The target is a DnaJ domain heat shock protein from Nitratifractor.

Target sequence: MDIRKALEILGLPSLVTRREIKERYRQLARRYHPDRDEGDAARMGEINRAYETLMEYVENFRFRFDEEEINRHNPQASLNDKFKM

Starting minibinder: MSEEEFARRAEEFIRRAREALREDGIEISEEQARTLAELLVAVYMGRISIDDAFRILDDKWEDSKDLDKALNALAYKIDMFLEEARREARRSQ

Every structure and effect described here comes from comparing computed models of the complex, and none is measured.

Q: Is the binder mutant E62D predicted to enhance binding to the target?

A: No, predicted binding is essentially unaltered. Binder E62 lies in a loop and only grazes target R18 and K22. The shorter aspartate makes a backbone hydrogen bond with R18, to no evident benefit, so the starting sequence remains the working design.

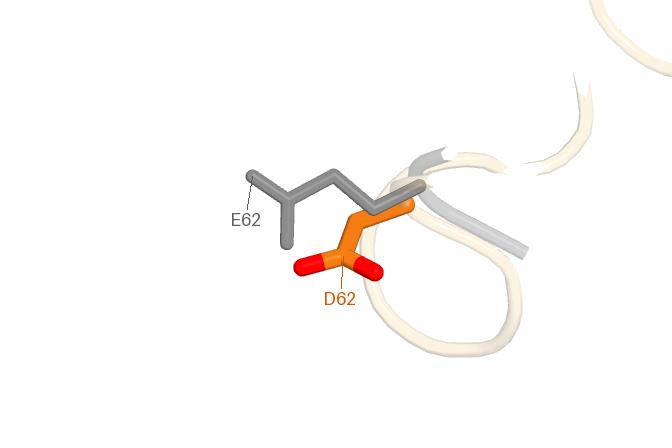
E62D, with no target residue near enough to draw; close-ups show old side chains in gray, new ones in orange and target residues in blue. Dashes in these pictures mark polar contacts in a single prediction; the text goes by what most predictions agree on, which may be fewer bonds.

Q: True or false: A75Q makes the binder a weaker binder in the model.

A: True, it is predicted to be weaker. Binder A75, in helix 4, rests against target R30, and with glutamine there the model finds no reliable placement for the binder. The longer, polar side chain may not fit where a methyl group does. Alanine stays.

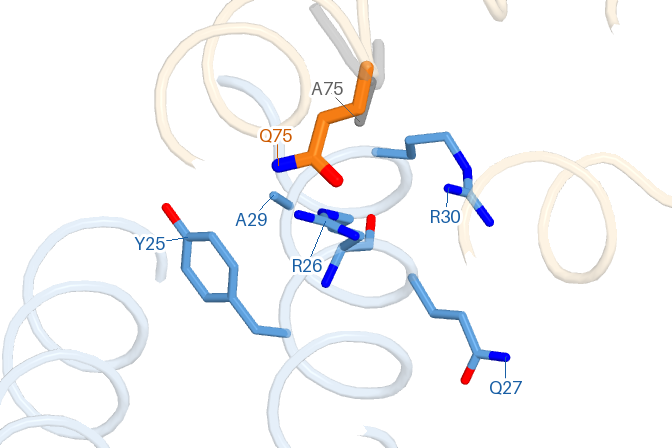
A75Q among target Y25, R26, Q27, A29 and R30.

Q: Do R55N and D68Y together weaken the predicted interaction?

A: Yes, they weaken it in the model, and both are dropped. Binder R55, in helix 3, lies against target R19. D68, in helix 4, forms salt bridges with target K22 and R26 and a hydrogen bond with target Y51. The mutant has no dependable docking. Replacing that acid with a bulky, neutral ring could be costly, but either swap may be responsible.

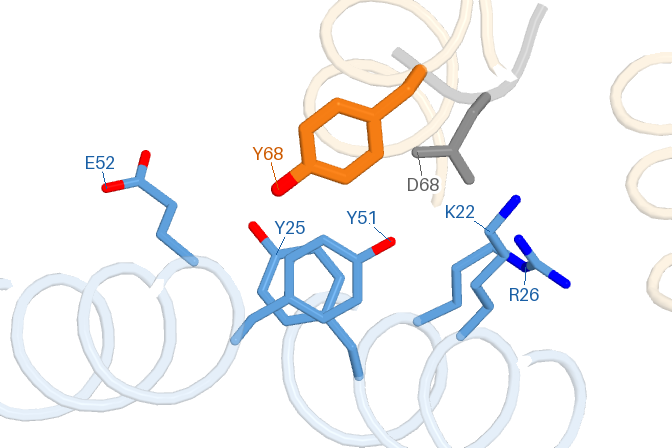
D68Y with target K22, Y25, R26, Y51 and E52.

Q: Which direction does the predicted affinity move with E62W?

A: Nowhere; it stays about level, as the swap is set aside. Tryptophan trades glutamate's glancing contacts for the same backbone hydrogen bond with target R18 that aspartate makes. Since such different side chains fare alike, this loop position probably contributes little through its side chain.

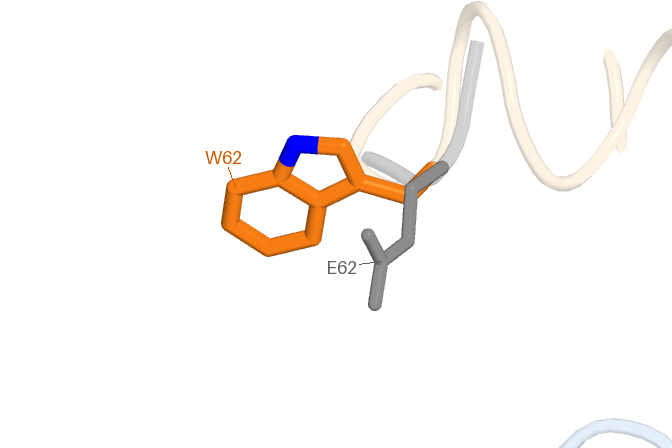
E62W, with no target residue close enough to appear.

Q: Would you say D51G with Y76L pushes the predicted affinity up or down?

A: Down, so neither is kept. Binder D51, in helix 3, hydrogen-bonds to target Q27 and pairs with R30, though it also lies near the like-charged E23. Y76, in helix 4, leans on target H33 and D35. The mutant's placement is uncertain. Glycine removes the acid and can loosen a helix, while leucine removes the ring, and their effects cannot be separated.

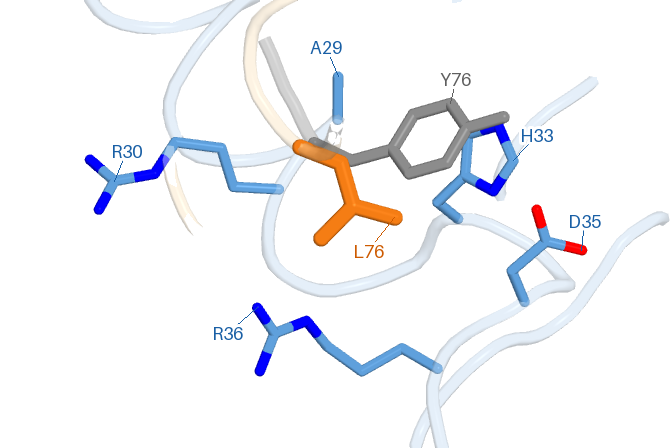
Y76L near target A29, R30, H33, D35 and R36.

Q: After D51Y, is the binder expected to bind more or less avidly?

A: Less avidly, it seems, and the model again cannot settle on a complex. This lone swap suggests that a small acid suits binder position 51, where it can engage target Q27 and R30 despite the nearby E23. Tyrosine's bulk may add to the harm. D51 stays.

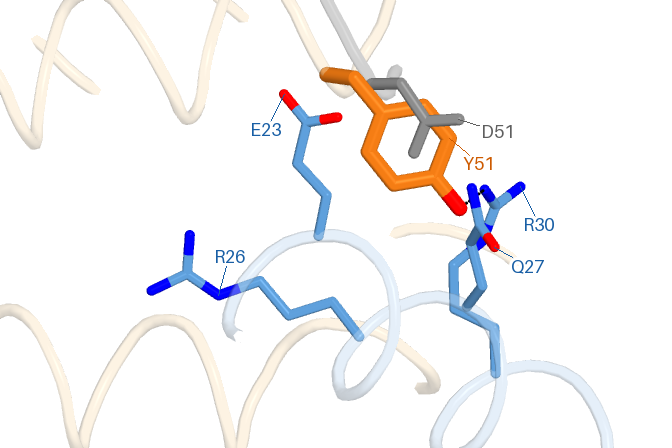
D51Y beside target E23, R26, Q27 and R30.

Q: Does the D63E and K65M mutant enhance predicted binding?

A: No, it reduces predicted binding and leaves the docking uncertain. Binder D63, in a loop, has no lasting contact with the target, and K65, in helix 4, only brushes target E59. Such sparse contacts do not explain the loss. Both swaps are discarded.

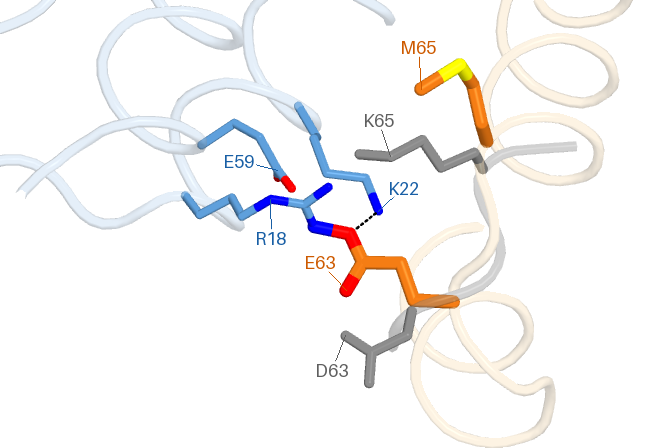
D63E and K65M with target R18, K22 and E59.

Q: True or false: D68E weakens the binder's computed hold on the target.

A: False, it is predicted to bind more strongly. Binder D68 bridges to target K22 and R26 and hydrogen-bonds to target Y51. Glutamate keeps K22 and gives up the other two links, but reaches target R18, while binder D58 gains a salt bridge with K22. The extra methylene apparently spreads the binder's negative charge better over this basic patch. E68 joins the working design.

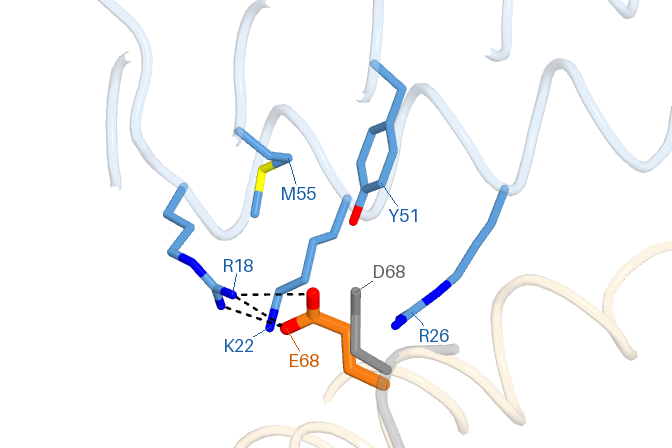
D68E among target R18, K22, R26, Y51 and M55.

Q: Does combining N72A with Y76W weaken the modelled interaction?

A: Yes, the predicted weakening is large. Binder N72, in helix 4, hydrogen-bonds to target R26 and Y51, whereas alanine retains only the contact with target Y25. Tryptophan at 76 extends to target R36 but lacks tyrosine's hydrogen bond to D35, and binder I50 loses touch with target R30. The missing hydrogen bonds and the added bulk are both plausible causes. Neither swap survives.

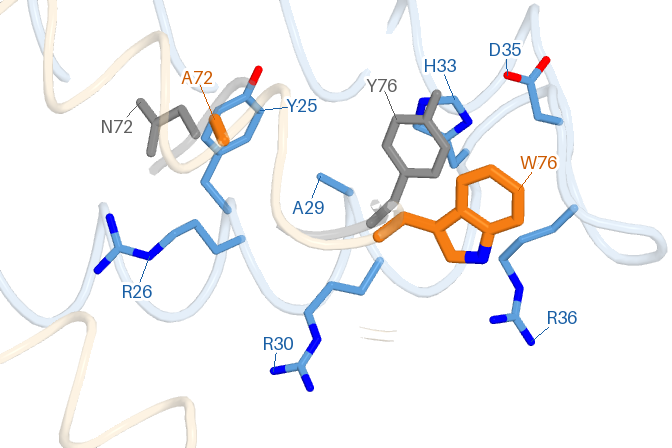
Y76W and N72A with target Y25, R26, A29, R30, H33, D35 and R36.

Q: Which way does the predicted affinity move with Y76G, D79Q and M80V?

A: Upward, and all three helix 4 swaps are carried forward. Glycine gives up tyrosine's grip on target H33 and D35, merely skimming the surface. Glutamine replaces D79's salt bridges to target R30 and R36 with a hydrogen bond to R30 and close contact with both. Valine sits against R36, which methionine hardly reaches. Removing the ring may let the helix settle more comfortably, though no single swap can take the credit.

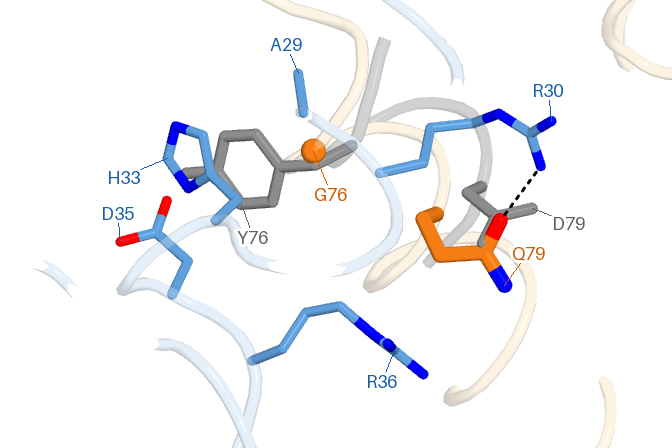
Y76G and D79Q near target A29, R30, H33, D35 and R36.

Q: In your opinion, do D58E, K65R and Q79K push the predicted affinity up or down?

A: Down, steeply, and the working design is unchanged. Binder position 58, in helix 3, keeps its salt bridges with target K22 and R26. Position 65 still pairs with target E59 and still lies near the like-charged R18. Lysine at 79, however, loses the hydrogen bond to target R30 and brings a positive charge close to R36. That makes Q79K the likeliest culprit, though it is not tested alone.

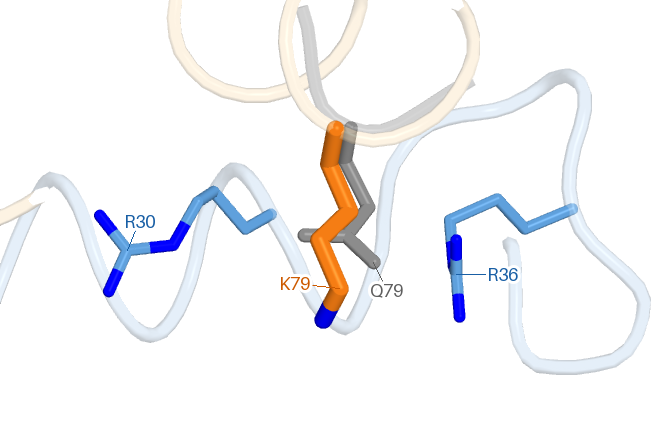
Q79K beside target R30 and R36.

Q: With A75P, does the modelled binder hold the target more or less avidly?

A: Less avidly, by prediction. Binder A75 now rests on target R26, and proline adds contact with A29 and R30. But proline lacks the backbone NH that a helix needs, so it may strain helix 4. Like glutamine, it is also bigger than alanine in what looks like a tight spot. A75 remains.

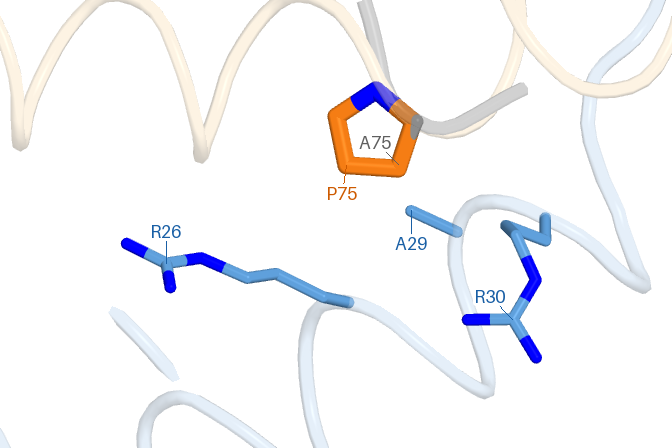
A75P against target R26, A29 and R30.

Q: Is the K77H and E83D mutant expected to enhance binding?

A: Yes, it enhances predicted binding, and both helix 4 swaps enter the working design. Binder K77 scarcely meets target H33, whereas histidine lies against it and hydrogen-bonds to it. Aspartate at 83 preserves glutamate's salt bridge with target R36. The new histidine pairing is the more visible change, but the gain belongs to the two swaps together.

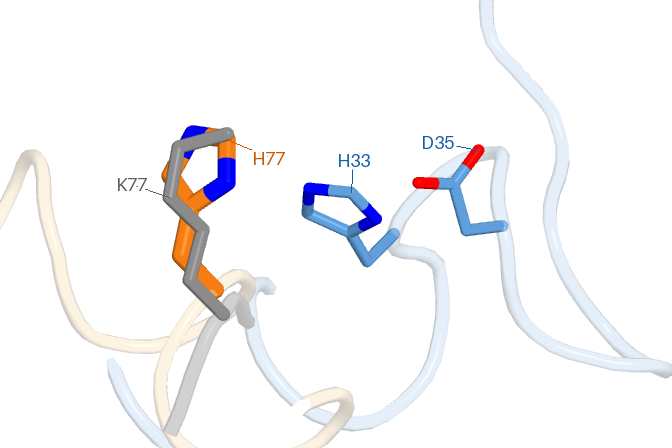
K77H with target H33 and D35.

Q: True or false: N72D leaves the binder weaker in the predictions.

A: False, its computed binding strengthens, and the swap is kept. Aspartate has nearly asparagine's shape, and it retains the contacts with target Y25 and Y51, including the hydrogen bond to Y51. The hydrogen bond to target R26 becomes a salt bridge, and binder E68 gains a backbone hydrogen bond with R26. Adding a complementary charge without disturbing the fit probably explains the gain.

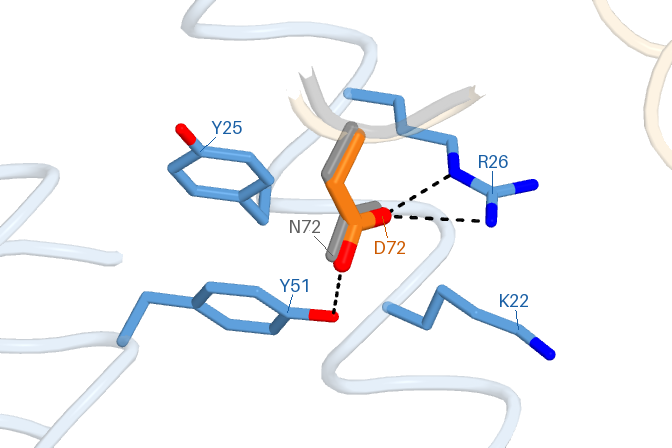
N72D among target K22, Y25, R26 and Y51.

Q: Does E19R weaken the computed interaction between binder and target?

A: No, the predicted interaction is essentially unaffected. Binder position 19 is in helix 1, and neither glutamate nor arginine makes steady contact with the target, which is presumably why reversing the charge matters so little. The working design keeps E19.

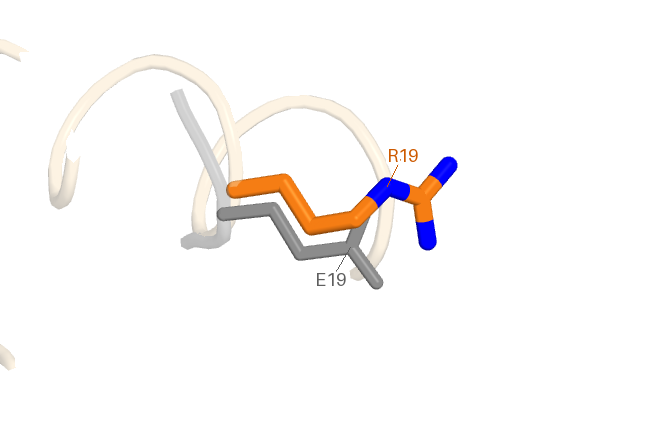
E19R, with no target residue within drawing range.

Q: In which direction does Q79S move the predicted affinity?

A: Sharply downward. Binder Q79 hydrogen-bonds to target R30 and lies along both R30 and R36. Serine still touches R30, but its hydrogen bond goes to R36 instead, and neighbouring V80 loses contact with target H33. Lysine also forfeits the bond to R30, so glutamine's reach and neutral amide seem well matched to these arginines. Q79 stays.

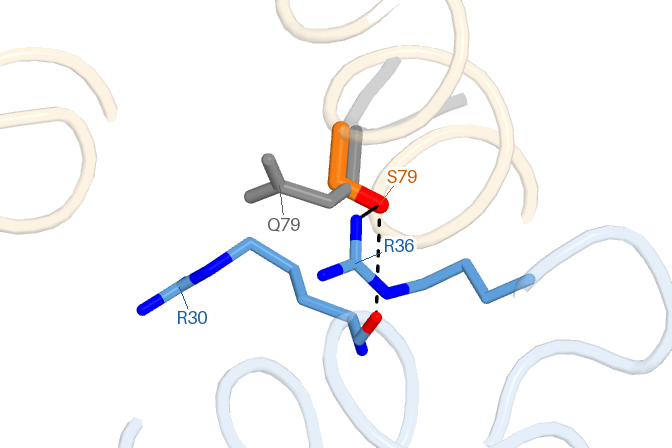
Q79S with target R30 and R36.

Q: What is your view on whether D58S, D72A and H77G push the predicted affinity up or down?

A: Far down, and none is retained. Binder D58 pairs with target K22 and R26, D72 with target R26 and Y51, and H77 with target H33. Without these side chains, the model cannot place the binder with any certainty. Stripping two acids from around R26 is probably costly, but each swap's share is unknown.

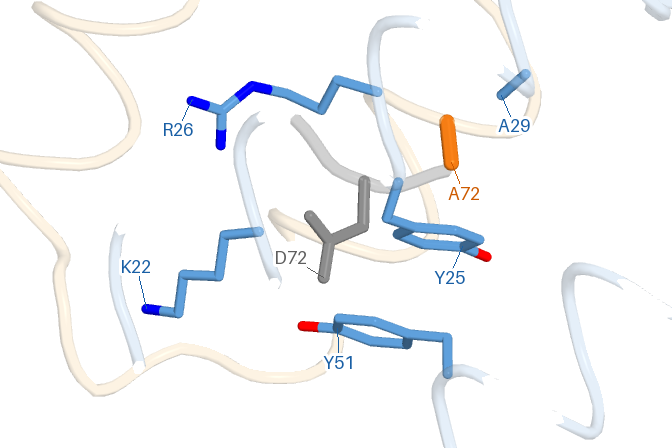
D72A near target K22, Y25, R26, A29 and Y51.

Q: After R55K, is the binder predicted to bind more or less avidly?

A: Much less avidly, it seems, so arginine stays. In the working design, binder R55 forms a salt bridge with target E23, despite lying near target R19. Lysine makes no steady contact, and the binder shifts, losing the links from its D51, D59 and Q79 to target Q27, R19 and R30, respectively. Charge alone appears insufficient, and arginine's longer reach and broad guanidinium group may help fix the binder in place.

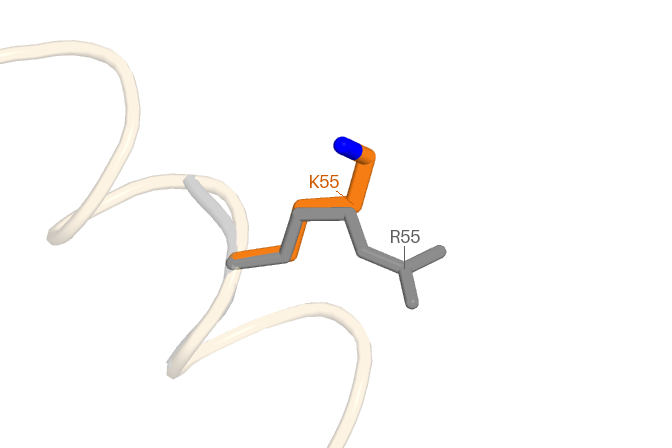
R55K, with the old binder laid onto the new pose and no target residue close enough to draw.

The best design overall carries D68E, N72D, Y76G, K77H, D79Q, M80V and E83D. It is predicted to bind far better than the start, with a confidently modelled interface.

Final sequence: MSEEEFARRAEEFIRRAREALREDGIEISEEQARTLAELLVAVYMGRISIDDAFRILDDKWEDSKDLEKALDALAGHIQVFLDEARREARRSQ

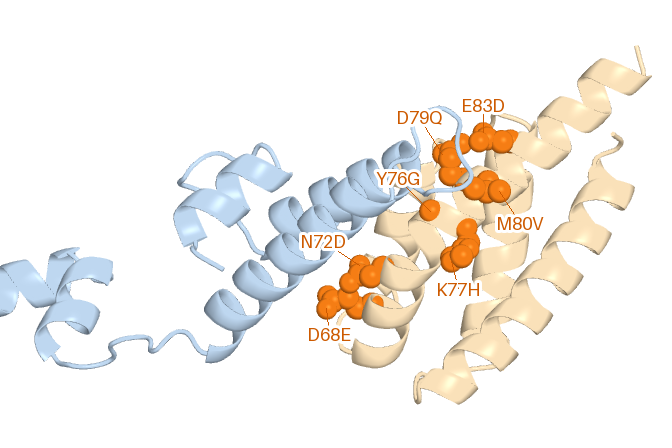
The whole final complex, with the target in pale blue, the binder in pale orange and side chains that differ from the start as orange spheres.

Against this largely basic surface, the predictions favor well-placed acids on binder helices 3 and 4. D58 and D72 meet target R26, D58 and E68 meet K22, and E68 also reaches R18. Binder D51, D59 and D83 pair with target R30, R19 and R36, respectively. The best-supported choices, each tested alone, are a small acid at 51, the longer glutamate at 68 and aspartate at 72.

Other positions call for different chemistry. The models favor arginine at binder position 55, opposite target E23, and glutamine at 79, spanning target R30 and R36. Binder F54, L71 and a small A75 supply nonpolar contact with target R26, as I50 does with R30. Near target H33 and D35, the favored combination is binder G76, H77 and V80, although each arrives in company with other swaps.

The predictions argue against tyrosine at binder position 51, lysine at 55, glutamine or proline at 75, and serine at 79. Less directly, they discourage a positive charge at 79 and removing the polar groups at 58 and 72. Positions 19 and 62 appear indifferent to the swaps tried.